Nanobody substitutions against a HicB family antitoxin

A tryptophan, the only one in the target sequence, sits on a loop at the binding site of this type II toxin-antitoxin system HicB family antitoxin from Ligilactobacillus salivarius. The rest of the site combines strand and loop residues with a helical surface rich in acidic side chains. The binder is a nanobody (VHH) of 125 residues.

Target sequence: MNKLLRYKDYLGTVEYSLNDKVFFGEVLGIKSLLSYQGNTIEELEEDFKETVEDYLELCNRKKWDPEKTVLCQKGLMPKF

Starting nanobody: QVQLQESGGGLVQAGGSLRLSCAASGHLSSSWIMGWFRQAPGKEREFVGAISLFGGTTSYADSVKDRFTISRDNAKNTVYLEMNNLKPEDTAVYYCAAYLAVGNDPSSESNYDYWGQGTQVTVSS

Predicted complex (target, then binder):
């Protein structure tokens, strides 16, 4: 079962790499590939939140409308 | 707002070493690519190297490969450029730059959204 992180209007995945012994994930439903990682779930959650904040700050600087995660009925990835 | 500040530039003799630092004003998550570029007077700015904060993978321009090393401090918001065996042709203003990773070429300066002010490195013969 996939555990999803949530922060503001964003969802992100939670995965674990046995080879690298690290948690990692990516923000769902946006065109940019925004990845985060941590040695613990707590560190992973903090990195995810900081990733979202960095994306929002970039959008503000560029005067872009931020994309937001929307779950679709058939899966976890929103339609583009 | 993310702001980048380079430090560690200066005058060094050929064959010498220097370490540049790039400090971000905010904490950078793992999604960032941090790059180093340089510009000599009258020349175009050129790629030096980059590091992914996700996994730490580095890449370098051929002209500096084996002499320059990029590293980071994962607990802090600082990236380093270790420059060894410096040559007069390495004389330039060195810039730190950053962008959120989108699978793009780190050697293309147009991908970078944030830039520092630069630090001068002068290598005397």
């Amino acid at each position: 079962m996939n555990k999803l992180l949530r922060y503001k209007d964003y969802l992100g995945t939670v995965e674990y790499s046995l080879n690298d012994k690290v948690f990692f994930g990516e923000v769902l439903g946006i065109k940019s590939l925004l990845s985060y990682q941590g040695n613990t779930i707590e560190e992973l959650e903090e990195d995810f939140k900081e990733t979202v904040e960095d994306y929002l700050e970039l959008c503000n600087r560029k005067k872009w409308d931020p994309e937001k995660t929307v779950l679709c009925q058939k899966g976890l990835m929103p339609k583009f | 707002q993310v702001q980048l500040q380079e430090s560690g530039g200066g005058l060094v003799q050929a064959g010498g070493s220097l370490r540049l630092s790039c400090a971000a004003s905010g904490h950078l998550s793992s999604s960032w690519i941090m790059g180093w570029f340089r510009q000599a007077p009258g020349k175009e700015r050129e790629f030096v190297g980059a590091i992914s904060l996700f996994g730490g993978t580095t890449s370098y321009a051929d002209s500096v490969k084996d002499r320059f090393t990029i590293s980071r401090d994962n607990a802090k918001n600082t990236v380093y450029l270790e420059m060894n065996n410096l040559k007069p042709e390495d004389t330039a203003v060195y810039y730190c730059a950053a962008y959120l990773a989108v699978g793009n070429d780190p050697s293309s300066e147009s991908n970078y959204d944030y830039w520092g002010q630069g630090t001068q490195v002068t290598v005397s013969s």

Nothing here is measured: the structures are predicted, and each substitution's effect is inferred from the modelled interface. Numbering runs sequentially along each chain, without an antibody scheme. All substitutions are in the binder, and the starting design is the first running best.

Step 1. p.Ser31Ala and p.Trp32Tyr change neighbors in CDR1. Ser31 lies against target Leu34 and hydrogen-bonds to the backbone of target Ser35, while Trp32 packs against target Asp54 and hydrogen-bonds to it. Predicted affinity decreases. Ala31 only grazes the target, and Tyr32 keeps the packing without the hydrogen bond. The lost polar contacts may be responsible, though the two effects cannot be separated here.

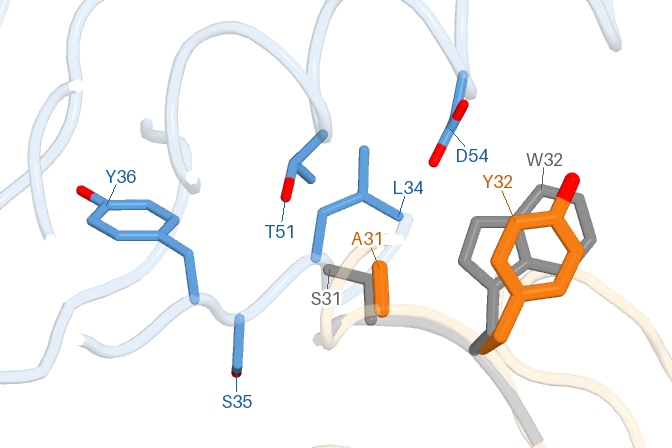
p.Ser31Ala and p.Trp32Tyr near target Leu34, Ser35, Thr51 and Asp54, with old side chains gray, new ones orange and target residues blue. In every panel, a dashed line is a polar contact in that particular model; a bond that most other predictions lack is treated as absent in the text.

Step 2. p.Trp32Tyr, at the contact with target Asp54, is paired with p.Asn104Pro, at a CDR3 position with no steady contact. Again there is a decrease in predicted affinity. Tyr32 makes no hydrogen bond, Pro104 stays clear of the target, and binder Ser29 loses its bond to target Thr51. Suspicion falls on the tyrosine, which steps 1 and 2 share.

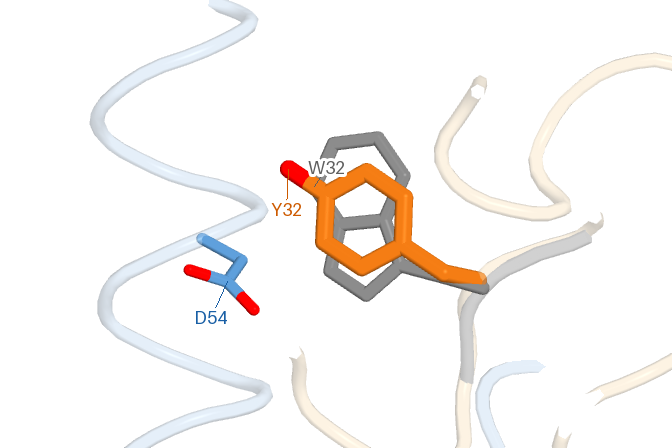
p.Trp32Tyr beside target Asp54.

Step 3. p.Phe54Val in CDR2 and p.Leu100Ser in CDR3 alter two hydrophobic residues. Phe54 rests on target Phe24, Ser35, Tyr36 and Gln37, and Leu100 on target Leu34, Asp54, Tyr55 and Leu58. Predicted affinity decreases sharply, and the nanobody has no reliable placement. Shrinking both side chains probably removes much buried nonpolar surface, although each one's share is unknown.

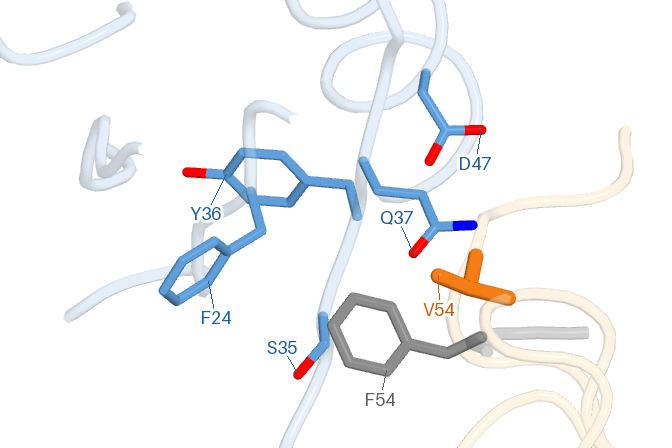
p.Phe54Val, laid onto the earlier design's pose, near target Phe24, Ser35, Tyr36 and Gln37.

Step 4. p.Ser29Pro in CDR1 comes with p.Pro106Ser in CDR3. Ser29 packs against target Glu50 and Thr51 and hydrogen-bonds to target Thr51 and Asp54, whereas Pro106 has no lasting contact. The pair brings a large decrease in predicted affinity, with an uncertain binding mode. Proline has neither a hydroxyl nor a backbone NH to donate, which may be costly in this setting.

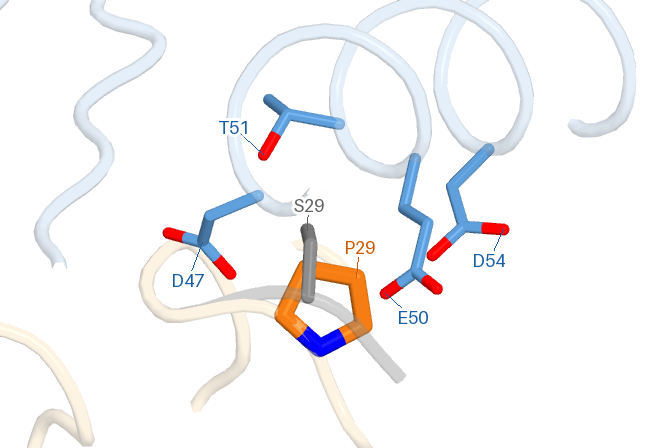
p.Ser29Pro near target Asp47, Glu50, Thr51 and Asp54.

Step 5. p.Ser29Pro now accompanies p.Asn104Pro, replacing the serine bonded to target Thr51 and Asp54 and an asparagine away from the interface. Predicted affinity decreases steeply, and the model settles on no pose. The shared Pro29 may be poorly tolerated in the starting sequence, though it is not tested alone there.

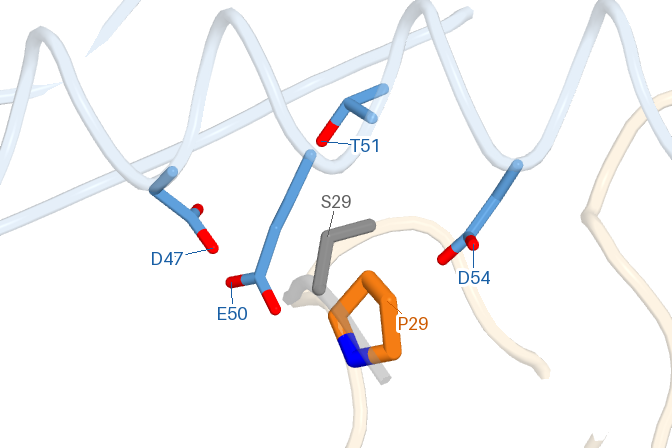
p.Ser29Pro beside target Glu50, Thr51 and Asp54.

Step 6. p.Ser30Met and p.Ala101Leu enlarge two small residues. Ser30, in CDR1, lies against target Gln37 and hydrogen-bonds to target Asp47 through side chain and backbone. Ala101, in CDR3, just brushes target Leu33 and Leu34. The result is a large decrease in predicted affinity, without a dependable pose. Methionine cannot replace the hydroxyl's bond, and either new side chain may lack room.

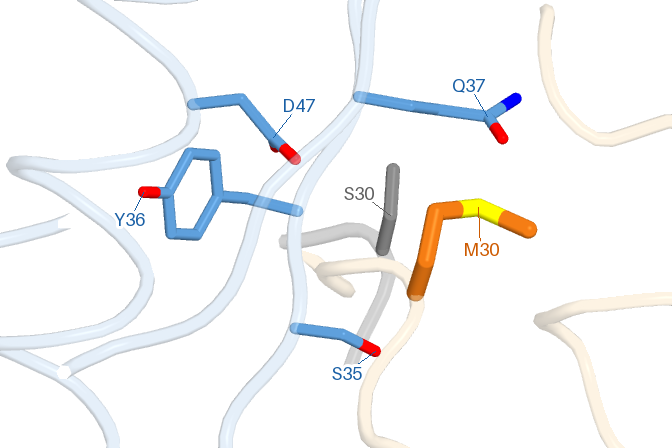
p.Ser30Met near target Ser35, Tyr36, Gln37 and Asp47.

Step 7. p.Ser30Tyr alone replaces the serine between target Gln37 and Asp47. Predicted affinity decreases greatly, and no trustworthy complex emerges. Tyrosine keeps a hydroxyl but holds it much farther out, so this position seems to need a short polar side chain.

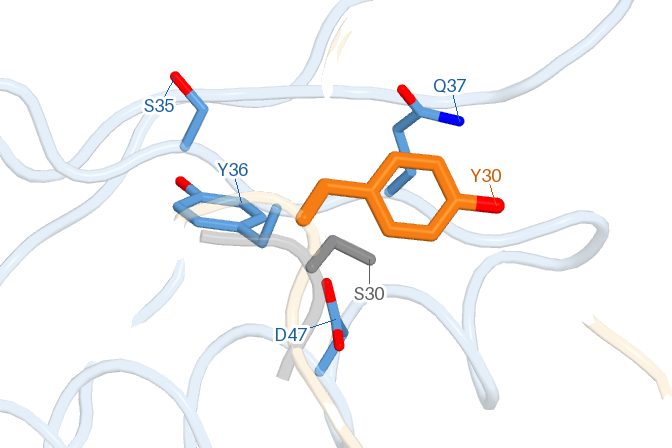
p.Ser30Tyr near target Ser35, Tyr36, Gln37 and Asp47.

Step 8. p.Ala101Trp and p.Val102Arg alter adjacent CDR3 residues. Both lightly touch target Leu33, and Ala101 also skims target Leu34. Predicted affinity decreases, and the pose is too uncertain to read contacts from. Added bulk, or a charge beside these leucines, could be the cause.

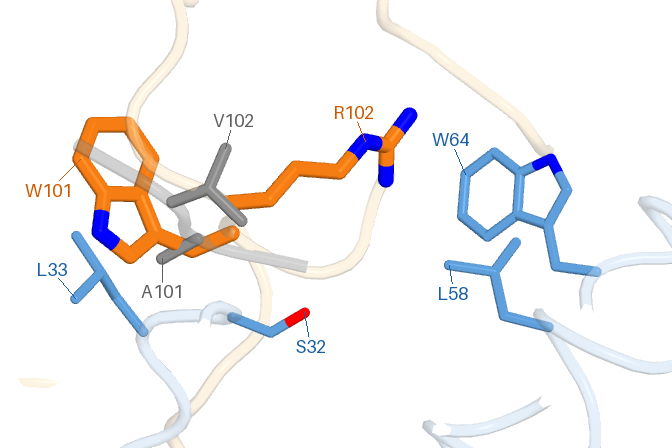
p.Ala101Trp and p.Val102Arg near target Ser32, Leu33, Leu58 and Trp64.

Step 9. p.His27Asn in CDR1 is combined with p.Ala101Pro. His27 packs against and hydrogen-bonds to target Glu50, and Ala101 makes glancing contact with target Leu33 and Leu34. This variant also shows a decrease in predicted affinity. Pro101 settles against target Leu34 and binder Ser30 reaches target Tyr36, but Asn27 scarcely meets Glu50. The shorter side chain's lost bond may outweigh the new packing, or proline may strain CDR3.

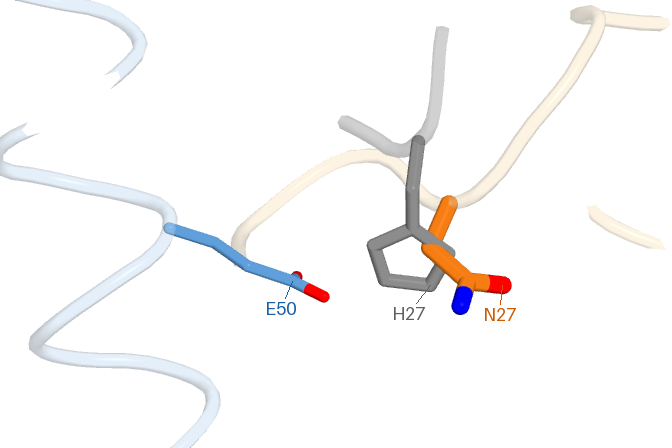
p.His27Asn beside target Glu50.

Step 10. p.Ser31Ala and p.Pro106Ser go in together. Ser31 contacts target Leu34 and the backbone of target Ser35, while Pro106 lies off the interface. Predicted affinity increases, and both substitutions enter the running best. Ala31 keeps the backbone-to-backbone bond with Ser35 and packs against target Thr51, so the hydroxyl appears dispensable. Ser106 makes no steady contact but could alter the shape of CDR3, and neither substitution can be credited alone.

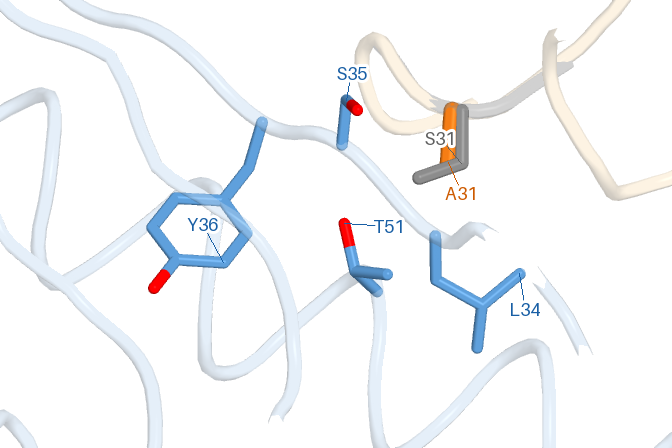
p.Ser31Ala near target Leu34, Ser35, Tyr36 and Thr51.

Step 11. p.Trp32Tyr is made by itself in the new running best, where Trp32 still packs against and bonds to target Asp54. A large decrease in predicted affinity follows. Tyr32 packs without bonding, and the backbone bonds from binder Ala31 to target Ser35 and binder Val102 to target Leu33 vanish. New contacts with target Ser32 and Arg61 do not compensate. The indole NH probably meets the carboxylate at an angle and distance that tyrosine cannot match, consistent with steps 1 and 2.

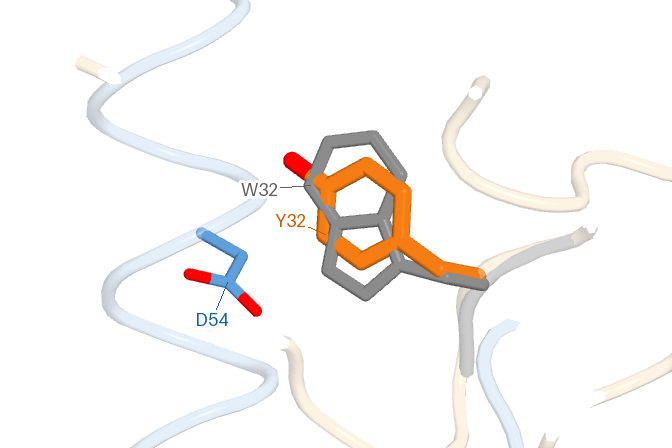
p.Trp32Tyr next to target Asp54.

Step 12. p.Ser29Pro is also made alone. Here Ser29 packs against target Glu50 and Thr51, bonds to both Thr51 and Asp54, and reaches Asp54 through its backbone too. Predicted affinity decreases. Pro29 packs against these residues without hydrogen bonds. Binder Val102 gains contact with target Ser32 but loses its backbone bond to target Leu33, and binder Asp113 and Tyr114 lose some packing. Proline's nonpolar ring apparently does not repay the lost bonds.

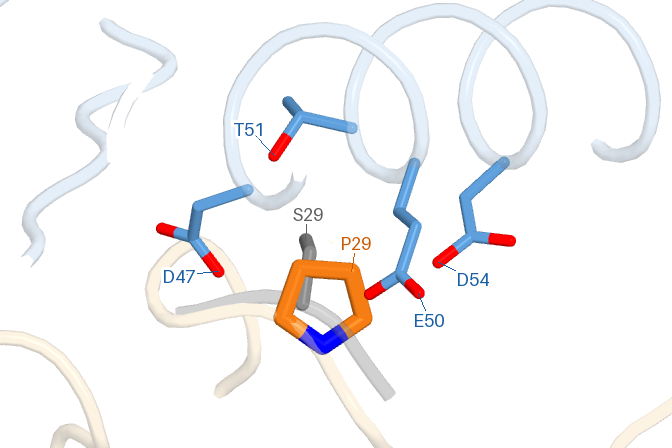
p.Ser29Pro among target Asp47, Glu50, Thr51 and Asp54.

Step 13. p.Ser29Pro, at the serine bonded to target Thr51 and Asp54, is joined by p.Gly103Tyr, at a CDR3 glycine with no steady contact. Together they increase predicted affinity, and both are carried forward. Tyr103 packs against target Trp64, and Pro29 against target Glu50 and Asp54. Binder Val102 shifts its backbone bond from target Leu33 to target Ser32. Only the tyrosine distinguishes this variant from step 12, so it earns the credit, probably by extending the interface onto the tryptophan's aromatic surface.

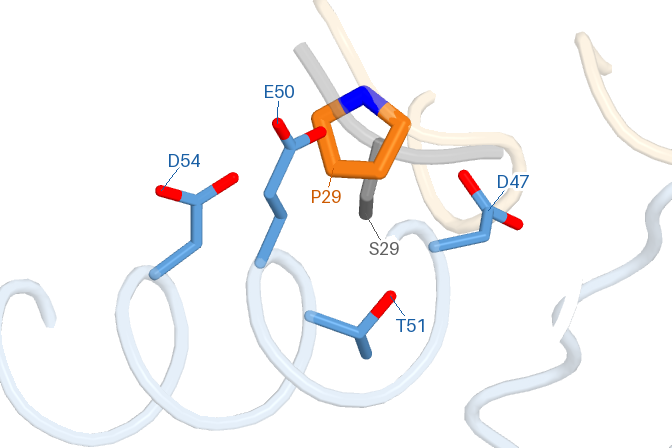
p.Ser29Pro close to target Asp47, Glu50, Thr51 and Asp54.

Step 14. p.Asn104Pro alone replaces the residue after Tyr103, an asparagine with no stable target contact. Predicted affinity increases, and the proline joins the running best. Pro104 also stays off the target, so contacts do not explain the gain. It may stiffen CDR3 in a useful shape, a benefit that could be absent or masked in steps 2 and 5.

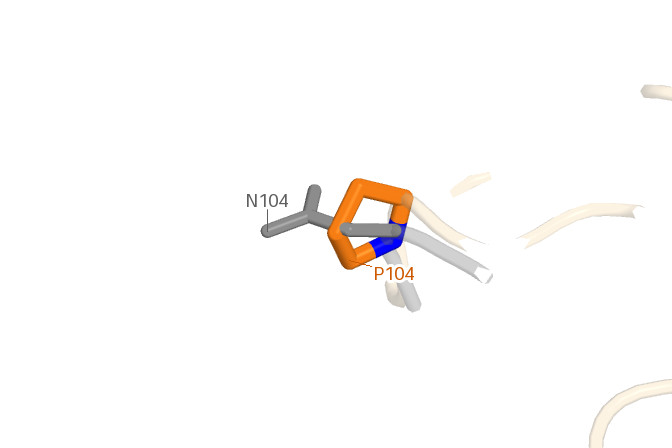
p.Asn104Pro, with no target residue close enough to be drawn.

Step 15. p.Val102Leu lengthens a CDR3 residue that packs against target Ser32 and Leu58 and bonds to Ser32 through its backbone. Predicted affinity decreases. Leu102 keeps the Ser32 contacts and trades Leu58 for target Leu34, Tyr55 and Trp64. Binder Asp113 gains a backbone bond to target Arg61, while binder Ala31 loses its packing against Leu34. The wider reach does not help, perhaps because compact valine fits without disturbing its neighbors.

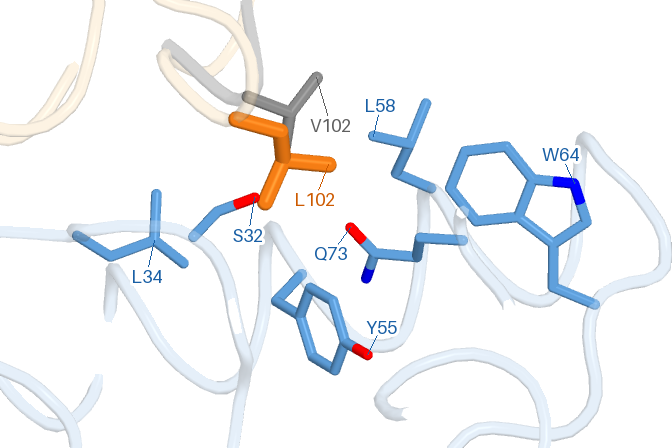
p.Val102Leu near target Ser32, Leu34, Tyr55, Leu58 and Trp64.

Step 16. p.Ala101Leu alone enlarges the alanine that skims target Ser32, Leu33 and Leu34. The decrease in predicted affinity is large. Leu101 touches the same residues just as lightly, so the contacts offer no explanation. CDR3 may need a small residue here to hold its shape, which would also fit steps 6, 8 and 9.

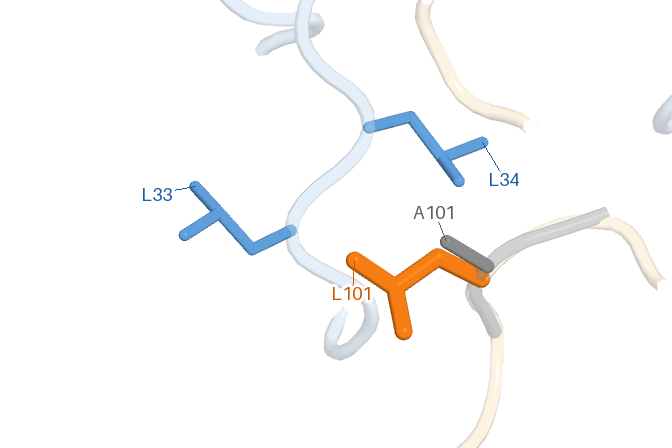
p.Ala101Leu beside target Leu33 and Leu34.

The overall best is the design from step 14, carrying p.Ser29Pro, p.Ser31Ala, p.Gly103Tyr, p.Asn104Pro and p.Pro106Ser. Its predicted affinity is far above that of the start, and its interface is modelled with confidence.

Final nanobody: QVQLQESGGGLVQAGGSLRLSCAASGHLPSAWIMGWFRQAPGKEREFVGAISLFGGTTSYADSVKDRFTISRDNAKNTVYLEMNNLKPEDTAVYYCAAYLAVYPDSSSESNYDYWGQGTQVTVSS

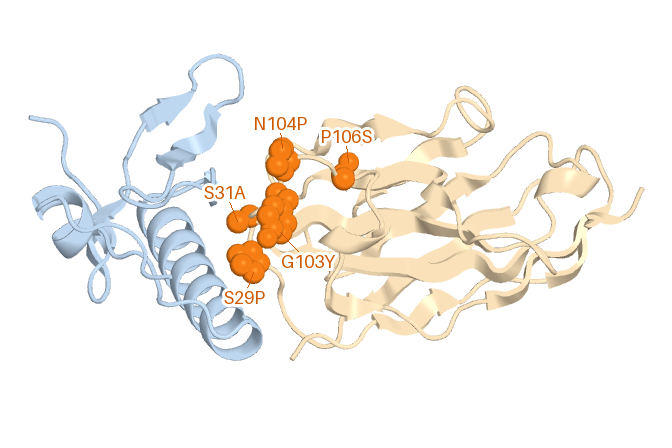
The final complex, with the target pale blue, the binder pale orange and the side chains that differ from the start as orange spheres.

Against this target, the predictions favor a CDR1 with well-placed hydrogen-bond donors for the acidic surface: His27 for target Glu50, a small Ser30 for target Asp47 and Trp32 for target Asp54. Position 31 pairs with the backbone of target Ser35, for which alanine suffices. Hydrophobic Phe54 covers the target's strands and Leu100 sits among target Leu34, Tyr55 and Leu58, although these two are tested only together. In CDR3, the predictions favor compact residues at 101 and 102, an aromatic ring at 103 against target Trp64, and proline at 104. Binder Asp113, never varied, forms a salt bridge with target Lys62. The changes to avoid are tyrosine at 32, bulk at 30, 101 or 102, and shrinking 54 and 100 together. Proline at 29 carries a predicted cost on its own and is retained only in the company of Tyr103.